Shaping a nanobody against a flavodoxin-like protein

A tyrosine sat in a surface loop of the target, between a proline and a glycine, with a strand and several helices making up the rest of the site. The target was a flavodoxin-like domain-containing protein from the fungal group Dikarya, and the binder was a nanobody. All structures and outcomes here came from a structural model, so they are plausible predictions that no experiment has checked.

Target sequence: MSIFRLVTVNTTPERAKRLIGRVAEGVKDRYTIVHAANADNIDDVKPTLEREQPDVLFTASMWTPEQAQEIVTIAKQTVPGIKTFSIPYGLHNERGPDAIVEFITENLPNILGPGTRSGL

Starting nanobody: QVQLQESGGGLVQPGGSLRLSCAASGRTSGIFSMSWFRQAPGKEREFVAVAFVSDGGTFYADSVQGRFTVSRDDAKNTVYLQMNSLKPEDTAVYYCAILAPDSSGSFEYYWGQGTQVTVSA

That tyrosine, the target's Tyr89, lay against the nanobody's framework residue Phe47. CDR2 covered the neighbouring loop and helix residues, while CDR3 ran along the target's strand from Thr84 to Ser86. Each mutant was compared with the template, meaning the best design up to that point.

Glu108Ile, in CDR3, was predicted to bind worse than the starting template. The glutamate had formed a salt bridge with the target's Lys76, hydrogen-bonded to Thr84 and rested on Val72. Isoleucine might suit a valine neighbour but can make neither polar interaction, a likely reason for the drop. The mutant could not be placed reliably, so its own contacts were unknown.

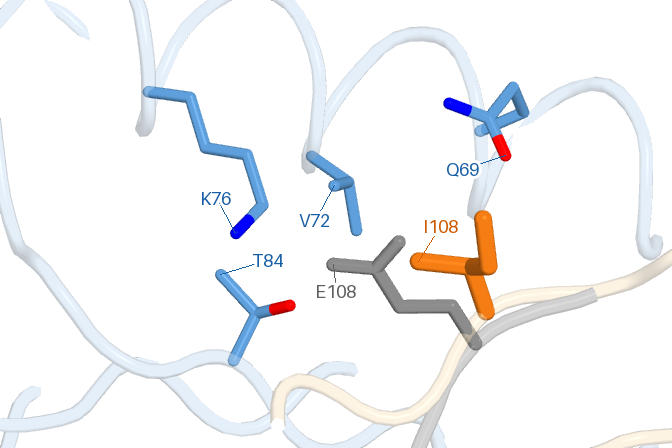
Glu108Ile, with the old side chain in gray, the new one in orange, and the target's Gln69, Val72, Lys76 and Thr84 in blue. Dashes in these pictures mark polar contacts in a single prediction; the discussion ignores those that don't recur across predictions.

With Tyr109Ser, one position along, computed binding went down sharply. The tyrosine had lain against the target's Pro65, Ala68 and Ser86 and made a hydrogen bond to the backbone of Tyr89, linking helix, strand and loop. Serine keeps a hydroxyl but was probably too short to span them, although no dependable complex emerged to show this.

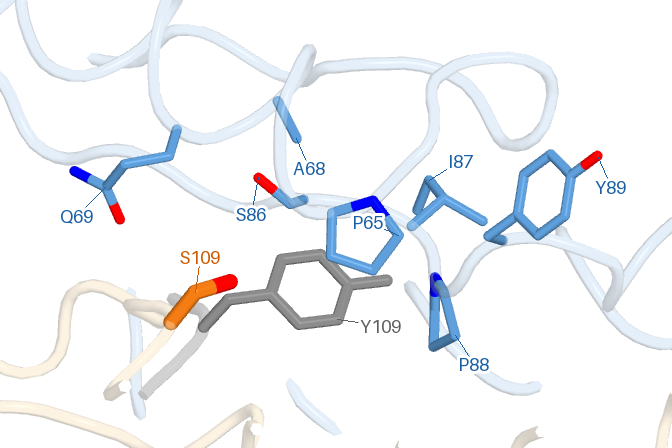
Tyr109Ser among target residues including Pro65, Ala68, Ser86 and Tyr89.

The CDR3 mutant Gly105Ser scored below the template. The glycine had only grazed the target's Asn110 and Ile111, and the mutant's position on the target was uncertain, so contacts did not explain the result. The loop may have needed a backbone shape that glycine adopts more easily.

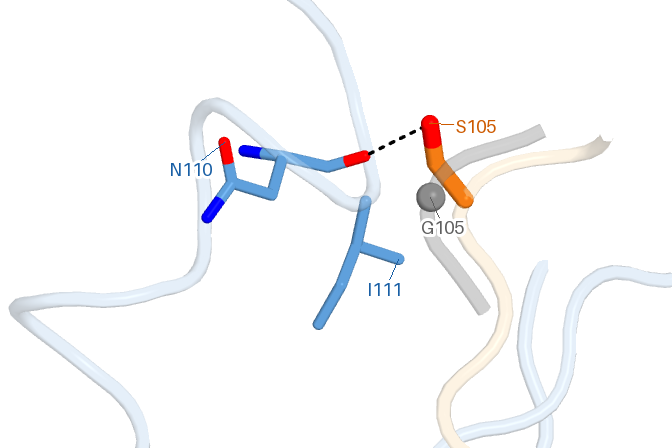
Gly105Ser near the target's Asn110 and Ile111.

Predicted binding was reduced by Glu108Ser. Serine can hydrogen-bond, but it lacks the charge and reach that let glutamate pair with the target's Lys76. This mutant also had no reliable placement. Since both a greasy and a small polar replacement fell short, the long acidic side chain itself seemed to matter.

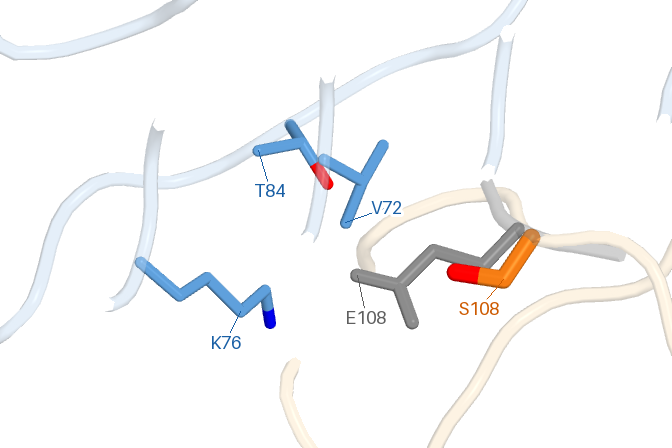
Glu108Ser beside the target's Val72, Lys76 and Thr84.

Ala97Val, at the base of CDR3, was predicted to bind better. Alanine had made no lasting contact, whereas valine reached the target's Pro65, already flanked by the nanobody's Phe37, Tyr109 and Trp111. The added methyl groups probably filled out the nonpolar lining around the proline ring. This mutant became the template.

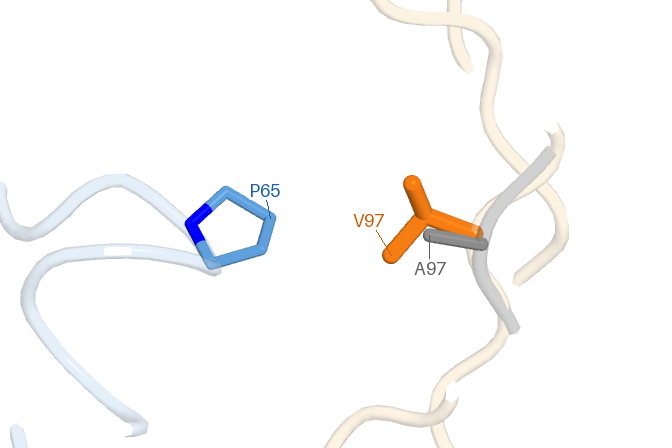
Ala97Val next to the target's Pro65.

Phe32Leu in CDR1 and Phe52Tyr in CDR2, made together, left predicted binding about unchanged. Leucine kept the contact with the target's Phe103. The new tyrosine still lay on the target's Pro88, Leu91 and Glu94, and added hydrogen bonds to the backbone of Tyr89, Gly90 and Leu91. Elsewhere, the nanobody's Phe59 lost touch with the target's Asn93, as did Tyr109 with Ser86. Gains and losses may have cancelled, and neither change was kept.

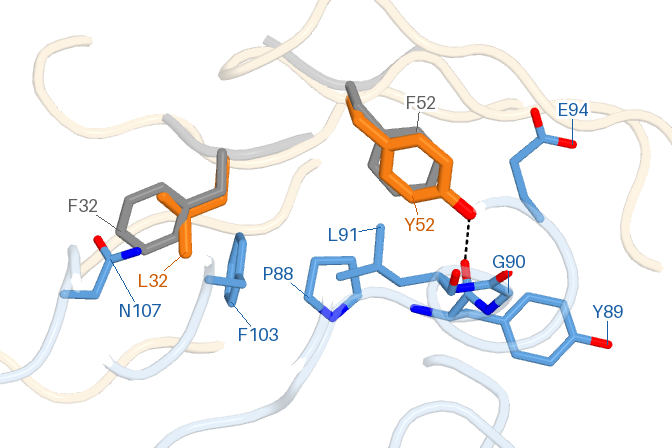
Phe32Leu and Phe52Tyr with the target's loop from Pro88 to Leu91, plus Glu94 and Phe103.

Phe52Gln was expected to be a weaker binder. Phenylalanine had covered the target's Pro88, Gly90, Leu91 and Glu94, but glutamine touched only Leu91. A broad ring can lie flat on a stretch containing proline and glycine, and a flexible polar chain was apparently a poor substitute.

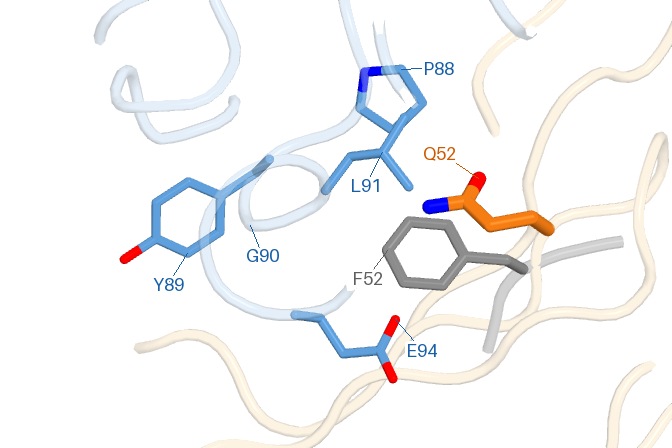
Phe52Gln facing the target's Pro88, Gly90, Leu91 and Glu94.

Phe32Tyr scored about level with the template. The CDR1 ring stayed on the target's Phe103 and also reached Pro88. The patch seemed to tolerate a hydroxyl without gaining from it, and the template kept its phenylalanine.

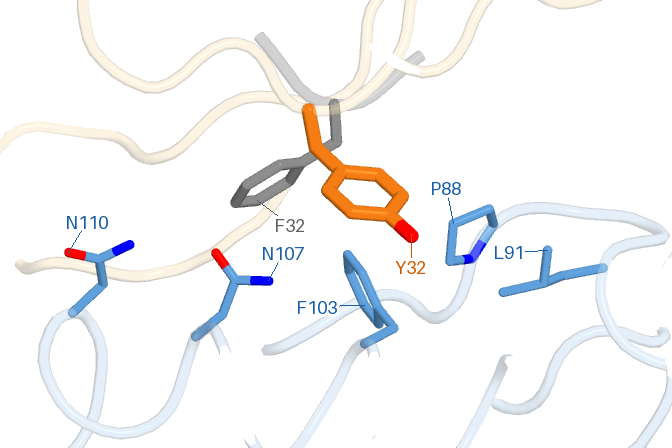
Phe32Tyr near the target's Pro88, Leu91 and Phe103.

Computed binding went down with Asp102Glu in CDR3. The aspartate had just brushed the target's Lys76, and the longer glutamate formed a salt bridge with it. That looked favorable, so the contacts did not account for the loss. An exposed salt bridge often yields little, because both charges must give up some of their water.

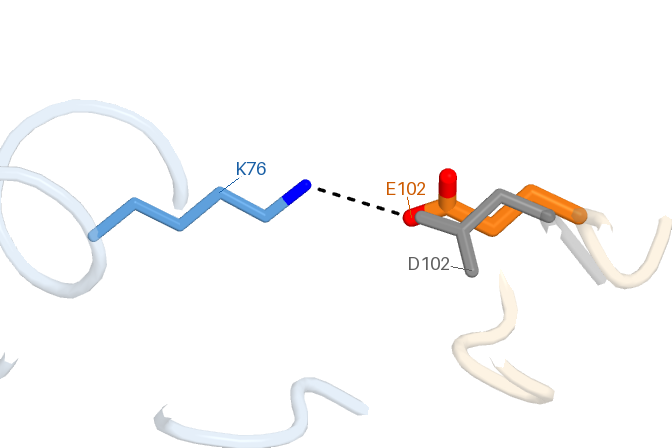
Asp102Glu beside the target's Lys76.

Asp55His, in CDR2, improved predicted binding. Aspartate had formed a salt bridge with the target's Arg95. Histidine stayed against that arginine and hydrogen-bonded to both it and Glu94. In the starting design the aspartate had sat close to the like charge of Glu94, so a largely neutral ring probably suited this mixed-charge pair better. His55 joined Val97 in the template.

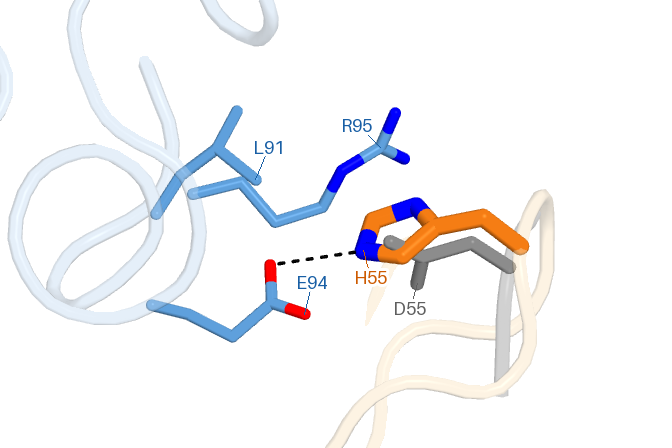
Asp55His with the target's Leu91, Glu94 and Arg95.

Tyr109Asp scored far below the new template. There, the tyrosine had touched the target's Pro65, Ala68, Gln69 and Ser86 and bonded to the backbone of Tyr89, while its own backbone bonded to Gln69. No trustworthy arrangement was found for the mutant. As with serine, losing the large ring was the likely cause, perhaps compounded by a charge beside nonpolar residues.

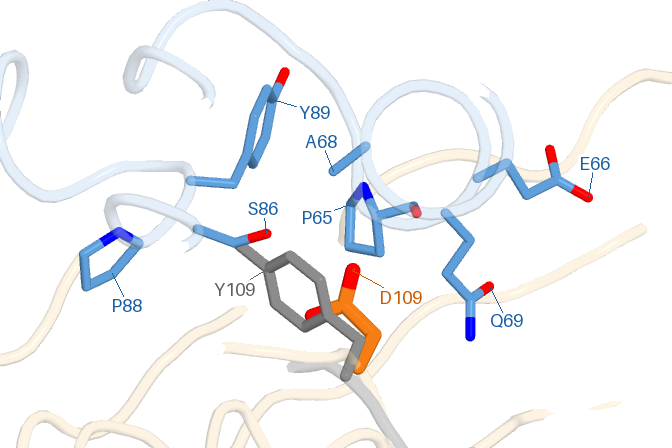
Tyr109Asp laid onto the earlier design's pose, with target residues including Pro65, Ala68, Gln69, Ser86 and Tyr89.

Predicted binding was essentially unchanged by Phe59Tyr in CDR2. Either ring rested on the target's Gly90, Asn93 and Glu94, and the hydroxyl found no new partner. The change was not carried forward.

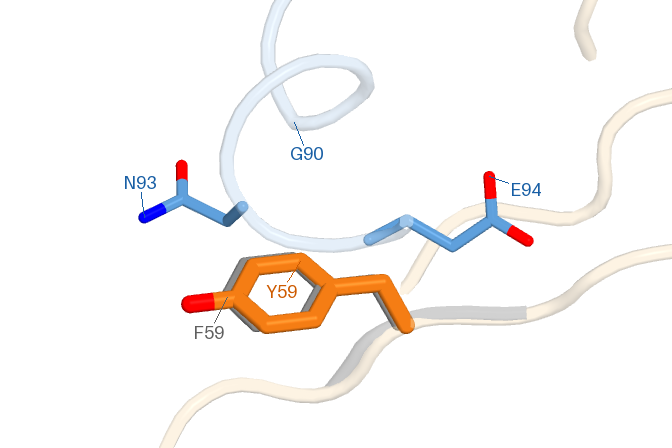
Phe59Tyr against the target's Gly90, Asn93 and Glu94.

Ser104Gln was predicted to bind about as well as the template, which stayed as it was. Both side chains only skimmed the target's Lys83 and Asn110, suggesting that this part of CDR3 lay at the margin of the interface.

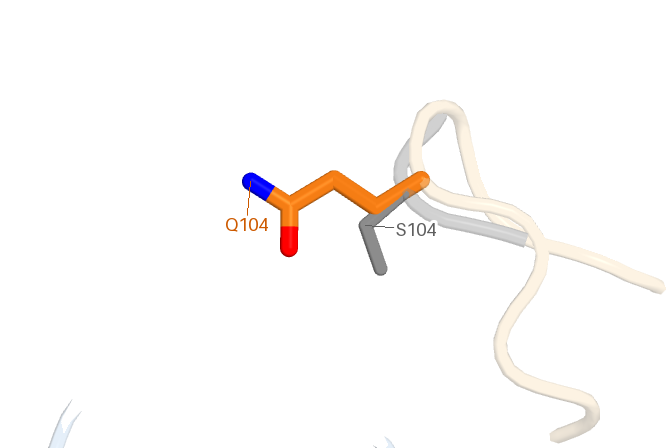
Ser104Gln, with no target residue close enough to be drawn.

The double mutant Phe32Ile and Ser106Asn was expected to be a stronger binder. In CDR1, isoleucine held on to the target's Pro88 and Phe103 but gave up Leu91. In CDR3, asparagine kept serine's hydrogen bond to the backbone of the target's Thr84, though it no longer nestled against that residue.

The surroundings shifted too. The nanobody's Phe52 gained contact with the target's Pro88, and Asp102 formed a salt bridge with Lys76. Meanwhile the nanobody's Phe107 lost its backbone bond to the target's Ser86, Glu108 its bond to Thr84, and Tyr109 its contact with Ser86. Neither change was tested alone, so neither could take the credit. Both entered the template.

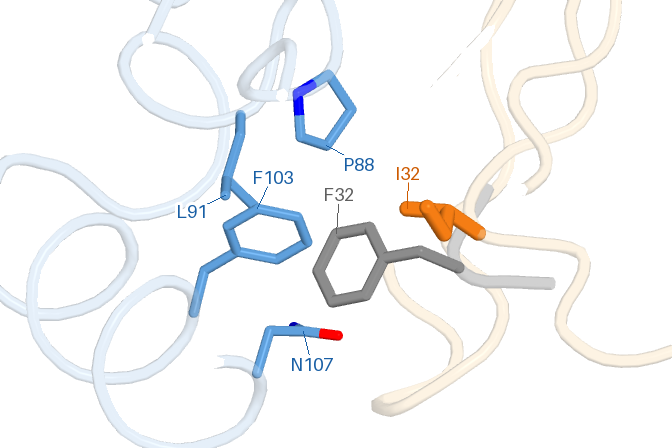
Phe32Ile with the target's Pro88, Leu91, Phe103 and Asn107.

Phe59Ile together with Phe107Asp was predicted to bind far worse. In CDR2, isoleucine kept the target's Gly90 and Glu94 but lost Asn93. In CDR3, aspartate preserved the backbone pairing with the target's Thr84 and the contact with Phe85, and it now touched Ser86 and bonded to its backbone. However, it no longer reached Phe103 or Asn107. The nanobody's Asn106 also met the target's Lys83, while His55 lost its bond to Glu94. Swapping a ring for a charge beside the target's phenylalanines was plausibly costly, but the effects of the two changes could not be separated.

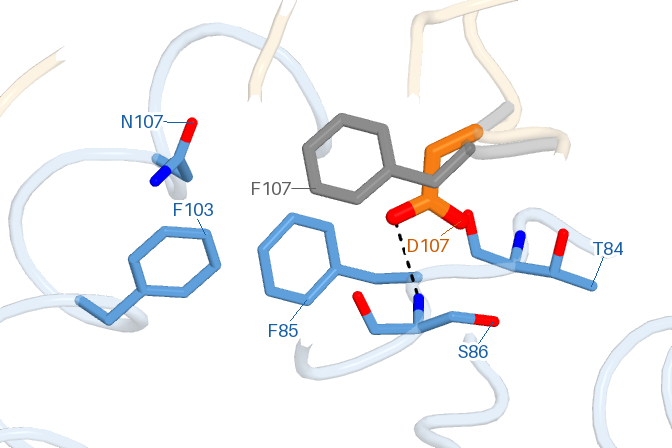
Phe107Asp with the target's Thr84, Phe85, Ser86, Phe103 and Asn107.

The best design overall carried Phe32Ile, Asp55His, Ala97Val and Ser106Asn. It was predicted to bind far better than the starting nanobody, and its interface was modelled with confidence.

Final nanobody: QVQLQESGGGLVQPGGSLRLSCAASGRTSGIISMSWFRQAPGKEREFVAVAFVSHGGTFYADSVQGRFTVSRDDAKNTVYLQMNSLKPEDTAVYYCVILAPDSSGNFEYYWGQGTQVTVSA

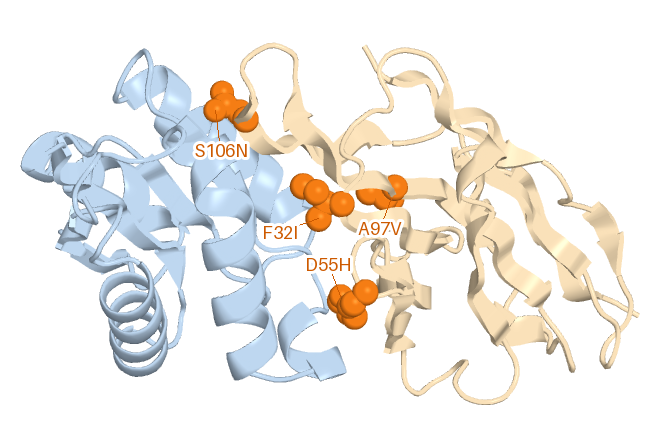
The whole final complex, with the target in pale blue, the nanobody in pale orange and the side chains that differ from the start as orange spheres.

The predictions favored a binder built around aromatic rings: Tyr109 reaching from the target's Pro65 helix to the Tyr89 backbone, a ring at 52 over the target's Pro88 to Leu91 loop, and probably Phe107 against the target's Phe85 and Phe103. Position 59 took phenylalanine or tyrosine equally well. Around these, they favored valine at 97 against the target's Pro65, glutamate at 108 facing Lys76, and histidine at 55 beside Glu94 and Arg95. Ile32 and Asn106 were supported only as a pair.

The changes to avoid were those that replaced the rings with non-aromatic polar or charged side chains, removed the acid at 108, lengthened Asp102 or put serine in place of Gly105. An extra hydrogen bond or salt bridge did not by itself ensure better predicted binding.